An antibody Fv against sporulation initiation phosphotransferase F

Sporulation initiation phosphotransferase F is a response regulator in the phosphorelay that starts spore formation in Bacilli. The site considered here is a largely nonpolar face of its first helix, together with the neighbouring surface. All structures and outcomes are computed rather than measured, with each effect on binding judged from a predicted model of the complex.

Target sequence: MKKILIVDDQAGIRLLLNEVFKKAGYETYLAANGLEAIRFLENIIMDCMLLDMRIPGANGIQILKHLQKLGQKMPIIMMTAYGEQDLLDQAKELGATHYFTKPFDIKELQNTVNNLLED

Starting Fv: VH: QVQLVQSGAEVKKPGASVKVSCKASGYTFTDYIINWMRQAPGQGLEWMGWIFPFYNYPTYADKFQGRVTFTLDTSISTAYMELSRLRSDDTAVYYCARGNLDDPGTPMWLDIWGQGTLVTVSS VL: DVVMTQSPLSLPVTLGQPASISCRSSQSLLDFLGFTALHWYLQKPGQSPQLLIYLVSNRFSGVPDRFSGSGSGTDFTLKISRVEAEDVGVYYCMQTLEVPYTFGQGTKLEIK

Predicted structure:
């Protein structure tokens, strides 16, 4: 069972994505802040991460830098708001490969994750 | 003031469908999840599912999957619940309620409820 | 599914006396952030449910301080320090840890 880490401080989108990906057959892990996300990444090998650009105590860039330090490689999908282009450019340089602007199409996100984790 | 106002009572025959409306006012409609519940006469409360207006995406309780549809009209701050292939045991008061999401990371609770809509299914 | 079990199901109380309602869940309601997803509602006769207590012990706006909630894990209690006539109705506990969200069976409070 593939493992997905969902990092977003907004309870609504975390609840929604948890249900979407659980029903799709993934094992989901939830984090509401950078500290929790780092603890998961240090203790569990994740197959994919859905990462909000802005979370309490850190932005997504700090999480990505920590991943580089750990030497872990996984598909990373950024969830961004309008006007975050400078942060998104940094995220691309740190290895993020896909990005969705809120509010995004849930089905499109699900299809993207399914395709990334195929075989 | 925050309010949810539901459409009026309905009488339906078995096999028909019903569509209940829930109009929100006094808050930003897209910021809160709308939950749907029902209560059969003399019985307890049953959760049917929710819809998140910001993403226009529903989650249904498995028991209702395939018979219930949640939709929105955000231009008039209104949520809809449609239940199809009605049976006599679908006779109940149907409620919408707002899911509170004020603090990041907290579980949801239902802070404001609509007045309820009685749906009677009889032959 | 998380099963919520209330006791008692019927609670006759003398006006001005305390009342206590128990709610037990089939699994811990503690979430990954340390919040306990347990809430209490009152449905007065002929009305829709109204929120009393959220996250175990937090009184919703406008709820009198004679209502208090406590508990942890799987065991929860709603207390009314001095029952008033307006407290008559059916009390429900509700969990929002896991979908489907579930309610207890209800406790009918009556003045005897």
């Amino acid at each position: 069972m593939k493992k997905i880490l969902i990092v977003d401080d907004q309870a609504g989108i975390r609840l929604l994505l948890n249900e979407v990906f659980k029903k799709a057959g993934y094992e989901t892990y939830l984090a509401a802040n950078g500290l929790e996300a780092i603890r998961f990444l240090e203790n569990i090998i994740m197959d994919c991460m859905l990462l909000d650009m802005r979370i309490p105590g850190a932005n997504g860039i700090q999480i990505l830098k920590h991943l580089q330090k750990l030497g872990q490689k996984m598909p990373i999908i950024m969830m961004t708001a309008y006007g975050e282009q400078d942060l998104l450019d940094q995220a691309k340089e740190l290895g993020a490969t896909h990005y969705f602007t809120k509010p995004f199409d849930i089905k499109e996100l699900q299809n993207t994750v399914n395709n990334l984790l195929e075989d | 003031q925050v309010q949810l106002v539901q459409s009026g009572a309905e009488v339906k025959k078995p096999g028909a469908s019903v569509k209940v409306s829930c109009k929100a006012s006094g808050y930003t409609f897209t910021d809160y999840i709308i939950n749907w519940m029902r209560q059969a006469p003399g019985q307890g409360l049953e959760w049917m599912g929710w819809i998140f207006p910001f993403y226009n995406y529903p989650t249904y309780a498995d028991k209702f999957q395939g018979r219930v549809t949640f939709t929105l009209d955000t231009s008039i701050s209104t949520a809809y619940m449609e239940l199809s292939r009605l049976r006599s045991d679908d006779t109940a008061v149907y409620y919408c309620a707002r899911g509170n999401l004020d603090d990041p990371g907290t579980p949801m609770w239902l802070d404001i409820w609509g007045q309820g809509t009685l749906v009677t299914v009889s032959s | 599914d998380v099963v919520m079990t209330q006791s008692p199901l019927s609670l006759p109380v003398t006006l001005g006396q305390p009342a206590s309602i128990s709610c037990r869940s089939s699994q811990s309601l503690l979430d990954f952030l340390g919040f306990t997803a347990l809430h209490w509602y009152l449905q007065k006769p002929g009305q829709s449910p109204q929120l009393l207590i959220y996250l175990v012990s937090n009184r919703f706006s406008g709820v009198p301080d004679r209502f208090s909630g406590s508990g942890s894990g799987t065991d929860f209690t709603l207390k009314i320090s001095r029952v008033e006539a307006e407290d008559v109705g059916v009390y429900y506990c509700m969990q929002t840890l896991e979908v489907p969200y579930t309610f207890g069976q209800g406790t009918k409070l009556e003045i005897k």

Heavy and light chain residues carry the prefixes H: and L:, while target residues have none. Numbering runs sequentially along each chain and follows no antibody scheme.

In the starting model, the aromatic residues of CDR-H2 supply most of the interface. H:Trp50 lies against Leu15 and Leu16, H:Phe52 against Gly12 and Leu16, and H:Phe54 against Pro103. H:Tyr55 sits among Ile13, Leu16, Pro103, Phe104 and Ile106, while H:Tyr57 covers Leu16, Val20 and Ile106. From CDR-H3, H:Leu101 meets Ala11 and Gly12, and H:Met108 meets Leu15. L:Leu33 rests on Glu36 and L:Val99 on Glu19. Each design is made from and compared with the best so far, called the incumbent.

The first design combines H:Phe54His, H:Gly105Glu, H:Thr106Ile and L:Leu33Phe, and is predicted to underperform the starting Fv by a wide margin. It has no reliable placement on the target, so its new contacts cannot be read. Histidine offers Pro103 a more polar partner than phenylalanine does. The other swaps add bulk near Glu36 and where CDR-H3 skims Ala11, Arg14 and Ala32. Any of them could contribute, and none is kept.

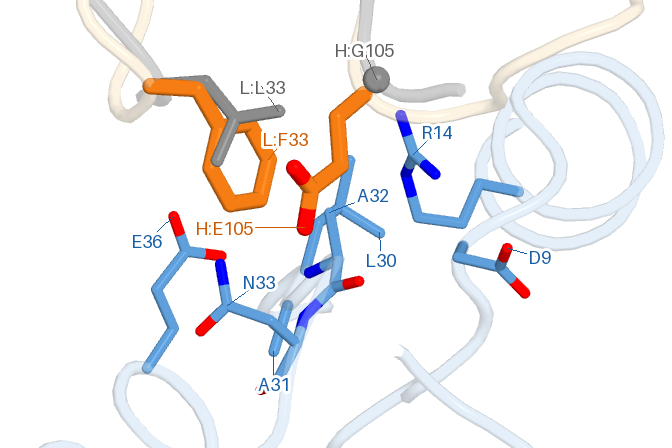
H:Gly105Glu and L:Leu33Phe are overlaid on the earlier pose near Arg14, Ala32 and Glu36, with old side chains in gray, new ones in orange and target residues in blue. Dashes in these pictures mark polar contacts in a single prediction; the text counts only contacts that most of the models share.

The single swap H:Asp103Gln, in CDR-H3, makes the Fv bind worse in the prediction. Neither the aspartate nor the glutamine keeps a consistent contact with the target, so the contacts do not explain the loss. The starting Fv remains the incumbent.

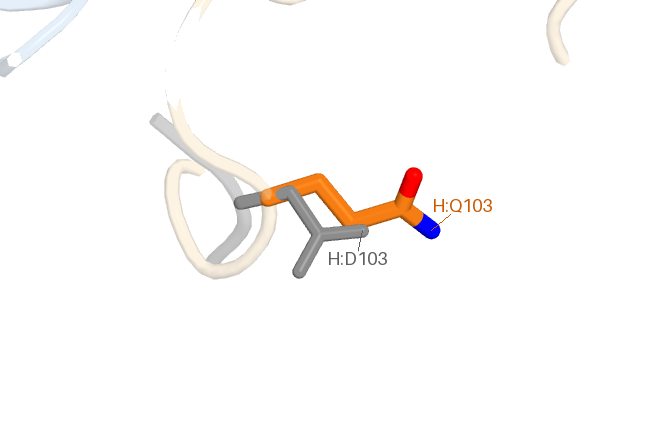
H:Asp103Gln is shown with no target residue near enough to be drawn.

After L:Phe32Trp in CDR-L1, predicted binding deteriorates sharply. The phenylalanine has no lasting contact with the target, yet with tryptophan the complex can no longer be modelled with confidence. The larger ring system may be hard to accommodate at this edge of the interface, and the swap is dropped.

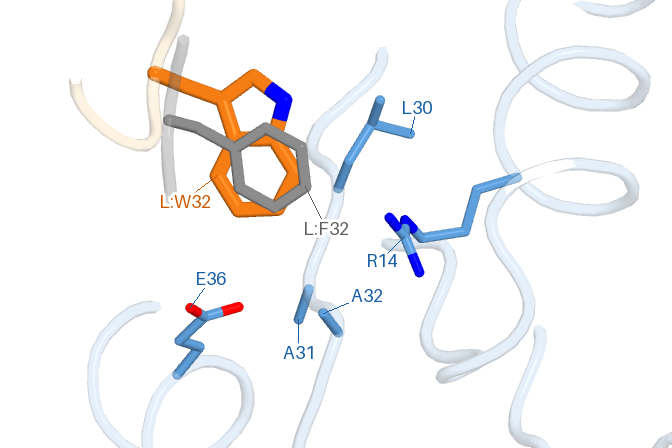
L:Phe32Trp is shown with target Arg14, Leu30, Ala32 and Glu36.

The design with H:Ile33Val, H:Phe54Arg, H:Tyr55His and H:Pro104Ile falls far short of the incumbent in computed binding. No dependable pose emerges. In the incumbent, H:Ile33 and H:Pro104 only graze Gly12 and Asp9, respectively, whereas H:Phe54 and H:Tyr55 cover the nonpolar patch around Pro103. Placing a charge and a smaller polar ring on that patch is a plausible cause, although the swaps cannot be separated.

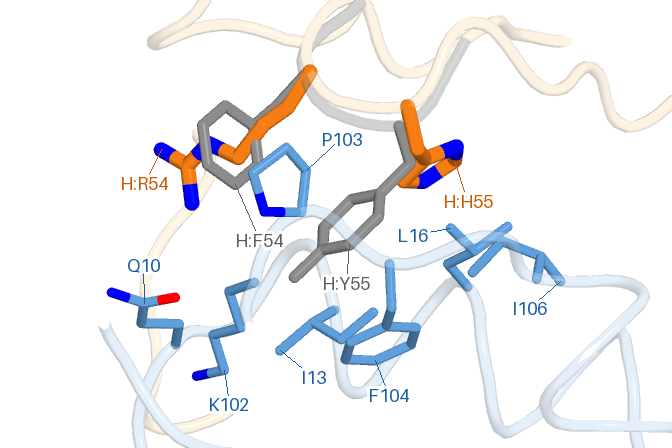
H:Tyr55His and H:Phe54Arg are overlaid on the earlier pose near Ile13, Leu16, Pro103 and Ile106.

Together, H:Phe52His, H:Tyr55Asp, H:Gly105Arg and L:Leu33Arg make the Fv bind much worse in the model. Its position on the target is again uncertain. Both of the replaced rings lie against Leu16 in the incumbent, and aspartate would be costly to strip of water among the hydrocarbon side chains around H:Tyr55. The new arginines might also be repelled by nearby Arg14. No single swap can be blamed, and the set is discarded.

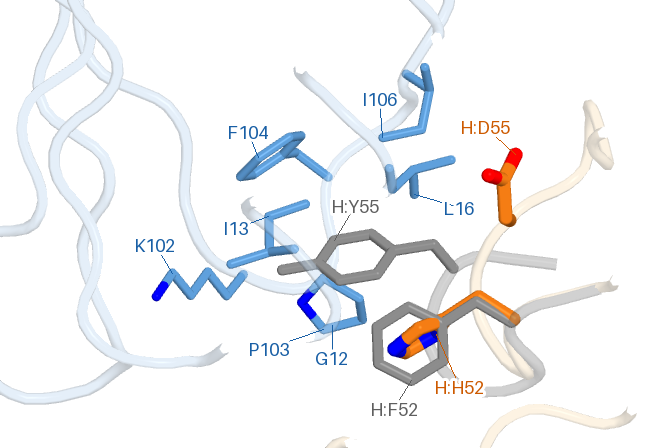
H:Tyr55Asp and H:Phe52His are overlaid on the earlier pose near Gly12, Ile13, Leu16 and Pro103.

With L:Phe32Gln, predicted binding improves. Where phenylalanine has no steady partner, glutamine forms hydrogen bonds to the backbone of Thr28 and Leu30, in a strand of the target. An amide can both donate and accept hydrogen bonds, which probably suits the exposed carbonyl and NH groups of a strand better than a phenylalanine or tryptophan ring does. This design becomes the incumbent.

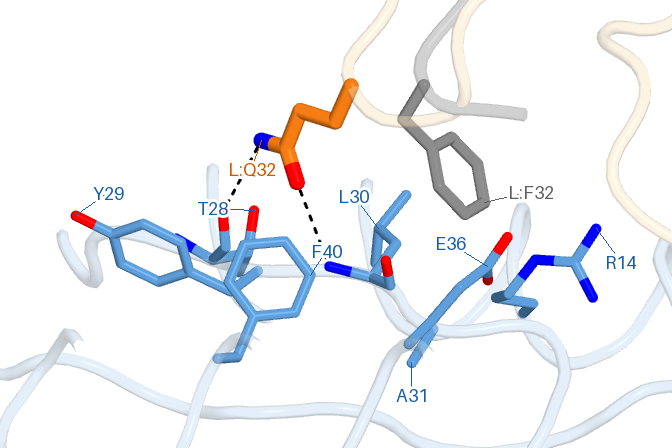
L:Phe32Gln is shown with target Thr28, Tyr29 and Leu30.

The Fv carrying H:Trp50Tyr, H:Tyr55Val, H:Gly105Gln and L:Leu33Arg is predicted to underperform the new incumbent severely. It yields no trustworthy pose. The swaps shrink the ring over Leu15 and Leu16, remove the ring between the helix and Pro103, and enlarge two residues that lightly touch Arg14 and Ala32. Valine is nonpolar but may be too short to replace tyrosine, though this combination cannot establish that.

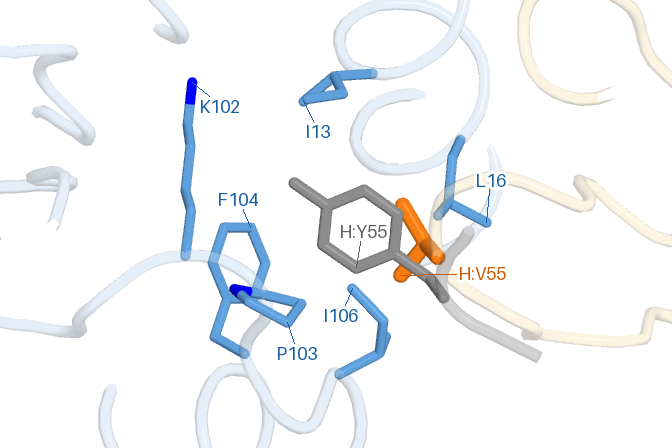
H:Tyr55Val is shown with target Ile13, Leu16, Pro103, Phe104 and Ile106.

In CDR-H3, H:Leu101Phe makes modelled binding worse. Leucine lies against Ala11 and Gly12, and phenylalanine retains both while also reaching Leu15. The contacts alone do not account for the decline, and they show that touching more of the target need not mean a better fit. The incumbent keeps its leucine.

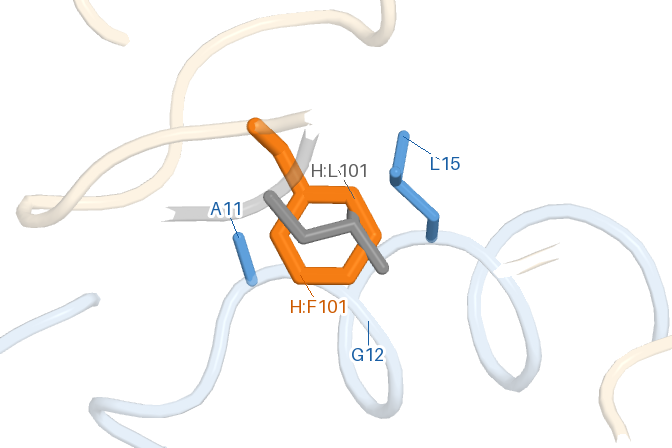
H:Leu101Phe is shown with target Ala11, Gly12 and Leu15.

After H:Pro104Ser, computed binding remains comparable. Proline brushes Asp9 and Arg14, serine brushes Arg14 and Ala32, and elsewhere H:Met108 settles back against Leu15. Neither residue at this position engages the target closely, and the rigidity of proline appears dispensable in this loop. The swap is not carried forward.

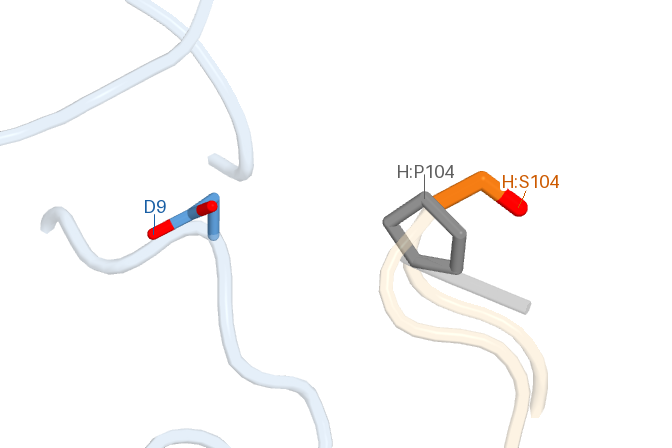
H:Pro104Ser is shown with target Asp9.

The design with H:Asp103Gln, H:Thr106Ser, H:Pro107Asn and L:Leu33Met is predicted to outbind the incumbent. L:Met33 packs against Ala32, which the leucine only skims. The new CDR-H3 residues remain lightly engaged: H:Gln103 adds Arg14 to a glancing contact with Ala11, H:Ser106 stays near Arg14 while exchanging Ala11 for Leu15 and Leu30, and H:Asn107 just reaches Leu15. Their neighbours also gain, as the backbone of H:Gly105 hydrogen bonds to Arg14 and H:Met108 packs against Leu15.

Removing a proline and a branched threonine may let the loop settle closer, and the flexible methionine may fit better than leucine. The credit nevertheless belongs to the group, which includes a swap, H:Asp103Gln, that is unfavourable alone in the starting Fv. All four pass into the new incumbent.

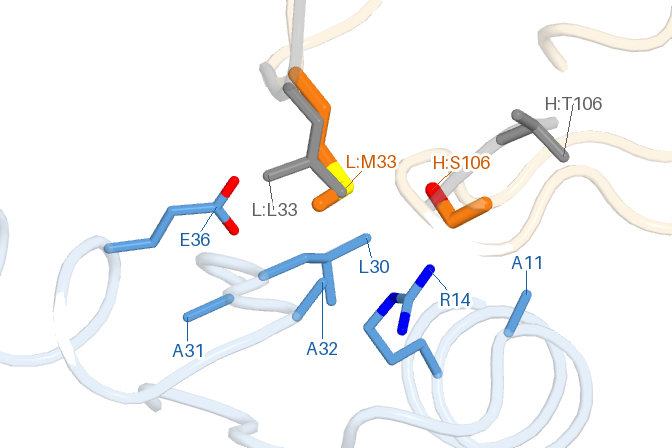
L:Leu33Met and H:Thr106Ser are shown with target Ala11, Arg14, Leu30 and Ala32.

The CDR-H2 swap H:Tyr57Glu makes the Fv bind far worse in the prediction. Glutamate still touches Leu16 and Ile106 but loses the tyrosine's contact with Val20. The likely cost is both reduced coverage and a carboxylate pressed against nonpolar side chains that cannot compensate its charge. Tyrosine is retained.

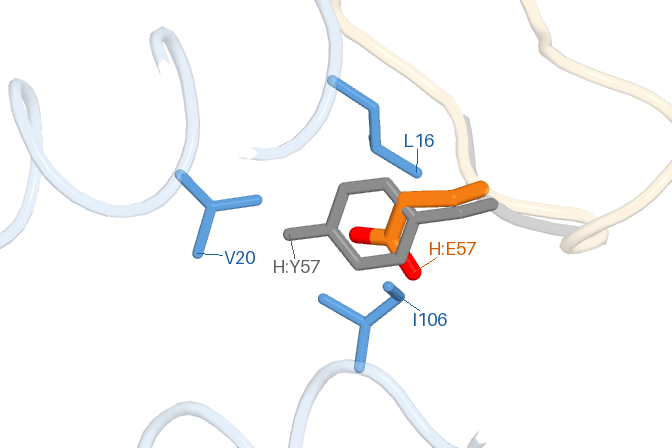
H:Tyr57Glu is shown with target Leu16, Val20 and Ile106.

Following L:Gln32Tyr, modelled binding deteriorates greatly. Tyrosine lies against Leu30 and keeps a hydrogen bond to its backbone, but the bond to Thr28 disappears. New packing between H:Ser106 and Leu15 does not make up the difference. Taken with phenylalanine and tryptophan, this result suggests that the strand is better served by a slender amide than by a ring.

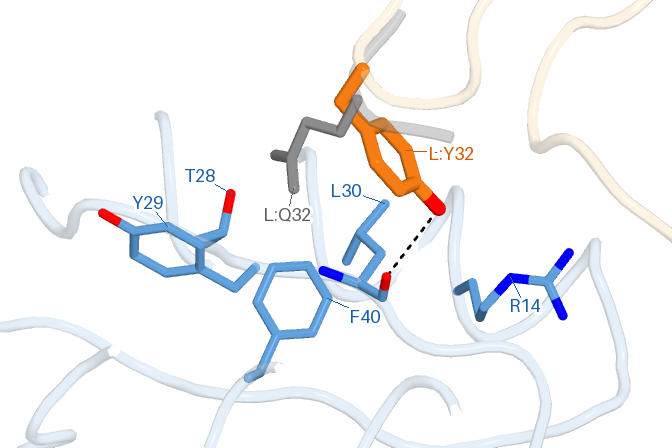
L:Gln32Tyr is shown with target Thr28, Tyr29, Leu30 and Phe40.

The design with L:Tyr101Lys, in CDR-L3, is expected to underperform the incumbent. Tyrosine only grazes Leu15, whereas lysine forms a salt bridge with Glu19. In addition, H:Trp50 meets Glu19, H:Asp62 pairs with Lys23, and H:Ser106 hydrogen bonds to Arg14. These gains leave the result unexplained. Exposed salt bridges often contribute little, and the tyrosine may help support the surrounding loops. The swap is set aside.

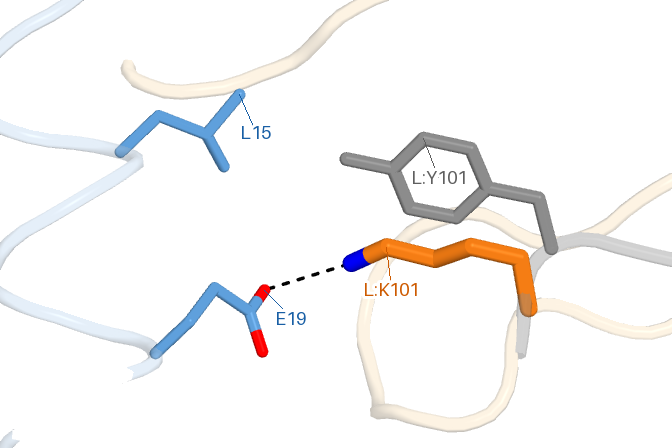
L:Tyr101Lys is shown with target Leu15 and Glu19.

The swap L:Gln32Glu makes computed binding worse. Glutamate has nearly the shape of glutamine, yet it loses the hydrogen bonds to Thr28 and Leu30 and keeps only a faint contact with the latter. A carboxylate cannot donate a hydrogen bond to a backbone carbonyl, which suggests that the amide's chemistry matters as well as its size. Glutamine stays.

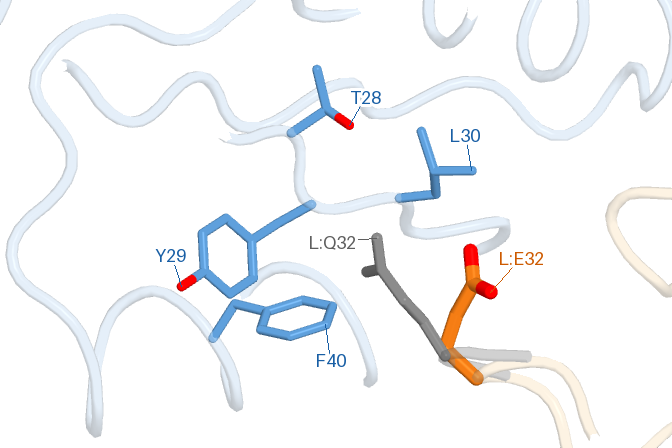
L:Gln32Glu is shown with target Thr28, Tyr29, Leu30 and Phe40.

When H:Leu101Phe is made in the present incumbent, predicted binding improves. Here leucine packs only against Gly12, and phenylalanine covers Ala11 as well. Elsewhere, L:Met33 gains packing against Leu30 and L:Glu98 forms a salt bridge with Lys22. A flat ring can lie close to a helix where the side chains are so small, but the same swap is unfavourable in the earlier background. Its benefit therefore seems to depend on the intervening changes in CDR-H3 and CDR-L1. This time it is kept.

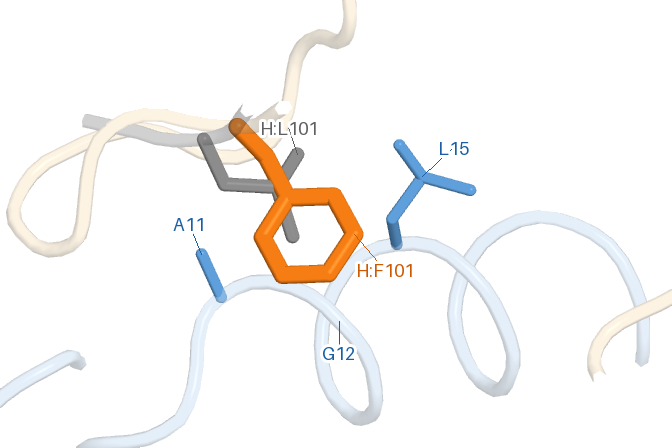
H:Leu101Phe is shown beside target Ala11, Gly12 and Leu15.

This last design is the best overall, carrying H:Leu101Phe, H:Asp103Gln, H:Thr106Ser, H:Pro107Asn, L:Phe32Gln and L:Leu33Met. It is predicted to bind far better than the starting Fv, and its interface is modelled with confidence.

Final Fv: VH: QVQLVQSGAEVKKPGASVKVSCKASGYTFTDYIINWMRQAPGQGLEWMGWIFPFYNYPTYADKFQGRVTFTLDTSISTAYMELSRLRSDDTAVYYCARGNFDQPGSNMWLDIWGQGTLVTVSS VL: DVVMTQSPLSLPVTLGQPASISCRSSQSLLDQMGFTALHWYLQKPGQSPQLLIYLVSNRFSGVPDRFSGSGSGTDFTLKISRVEAEDVGVYYCMQTLEVPYTFGQGTKLEIK

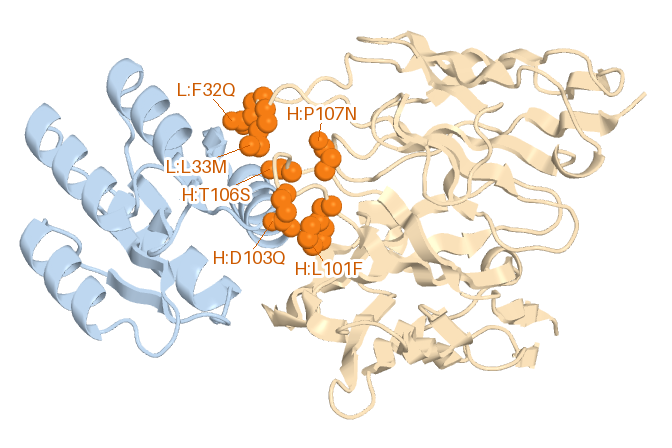
The whole final complex is shown with the target in pale blue, the Fv in pale orange and the side chains that differ from the start as orange spheres.

For this target, the predictions favour an aromatic core of H:Trp50, H:Phe52, H:Phe54, H:Tyr55 and H:Tyr57 over the nonpolar surface around Leu16, Val20, Pro103 and Ile106. The evidence is most direct for H:Tyr57, since the others change only in combinations. In CDR-H3, they favour H:Met108 on Leu15 and a loop that hydrogen bonds to Arg14 through H:Ser106 and the backbones of H:Pro104 and H:Gly105. H:Phe101 over Ala11 and Gly12 is preferred only with the revised loops. On the light chain, the models favour the neutral amide of L:Gln32 against the backbone of Thr28 and Leu30, with the flexible, nonpolar L:Met33 alongside. L:Glu98 and L:Val99 complete the rim at Lys22 and Glu19.

The predictions argue against charged or smaller residues in the aromatic core, rings or a carboxylate in place of L:Gln32, and lysine in place of L:Tyr101. Enlarging H:Gly105 also warrants caution, although it is never tested alone. Overall, they favour keeping the nonpolar patch covered while giving the target's strand backbone and Arg14 well-placed hydrogen bonding partners.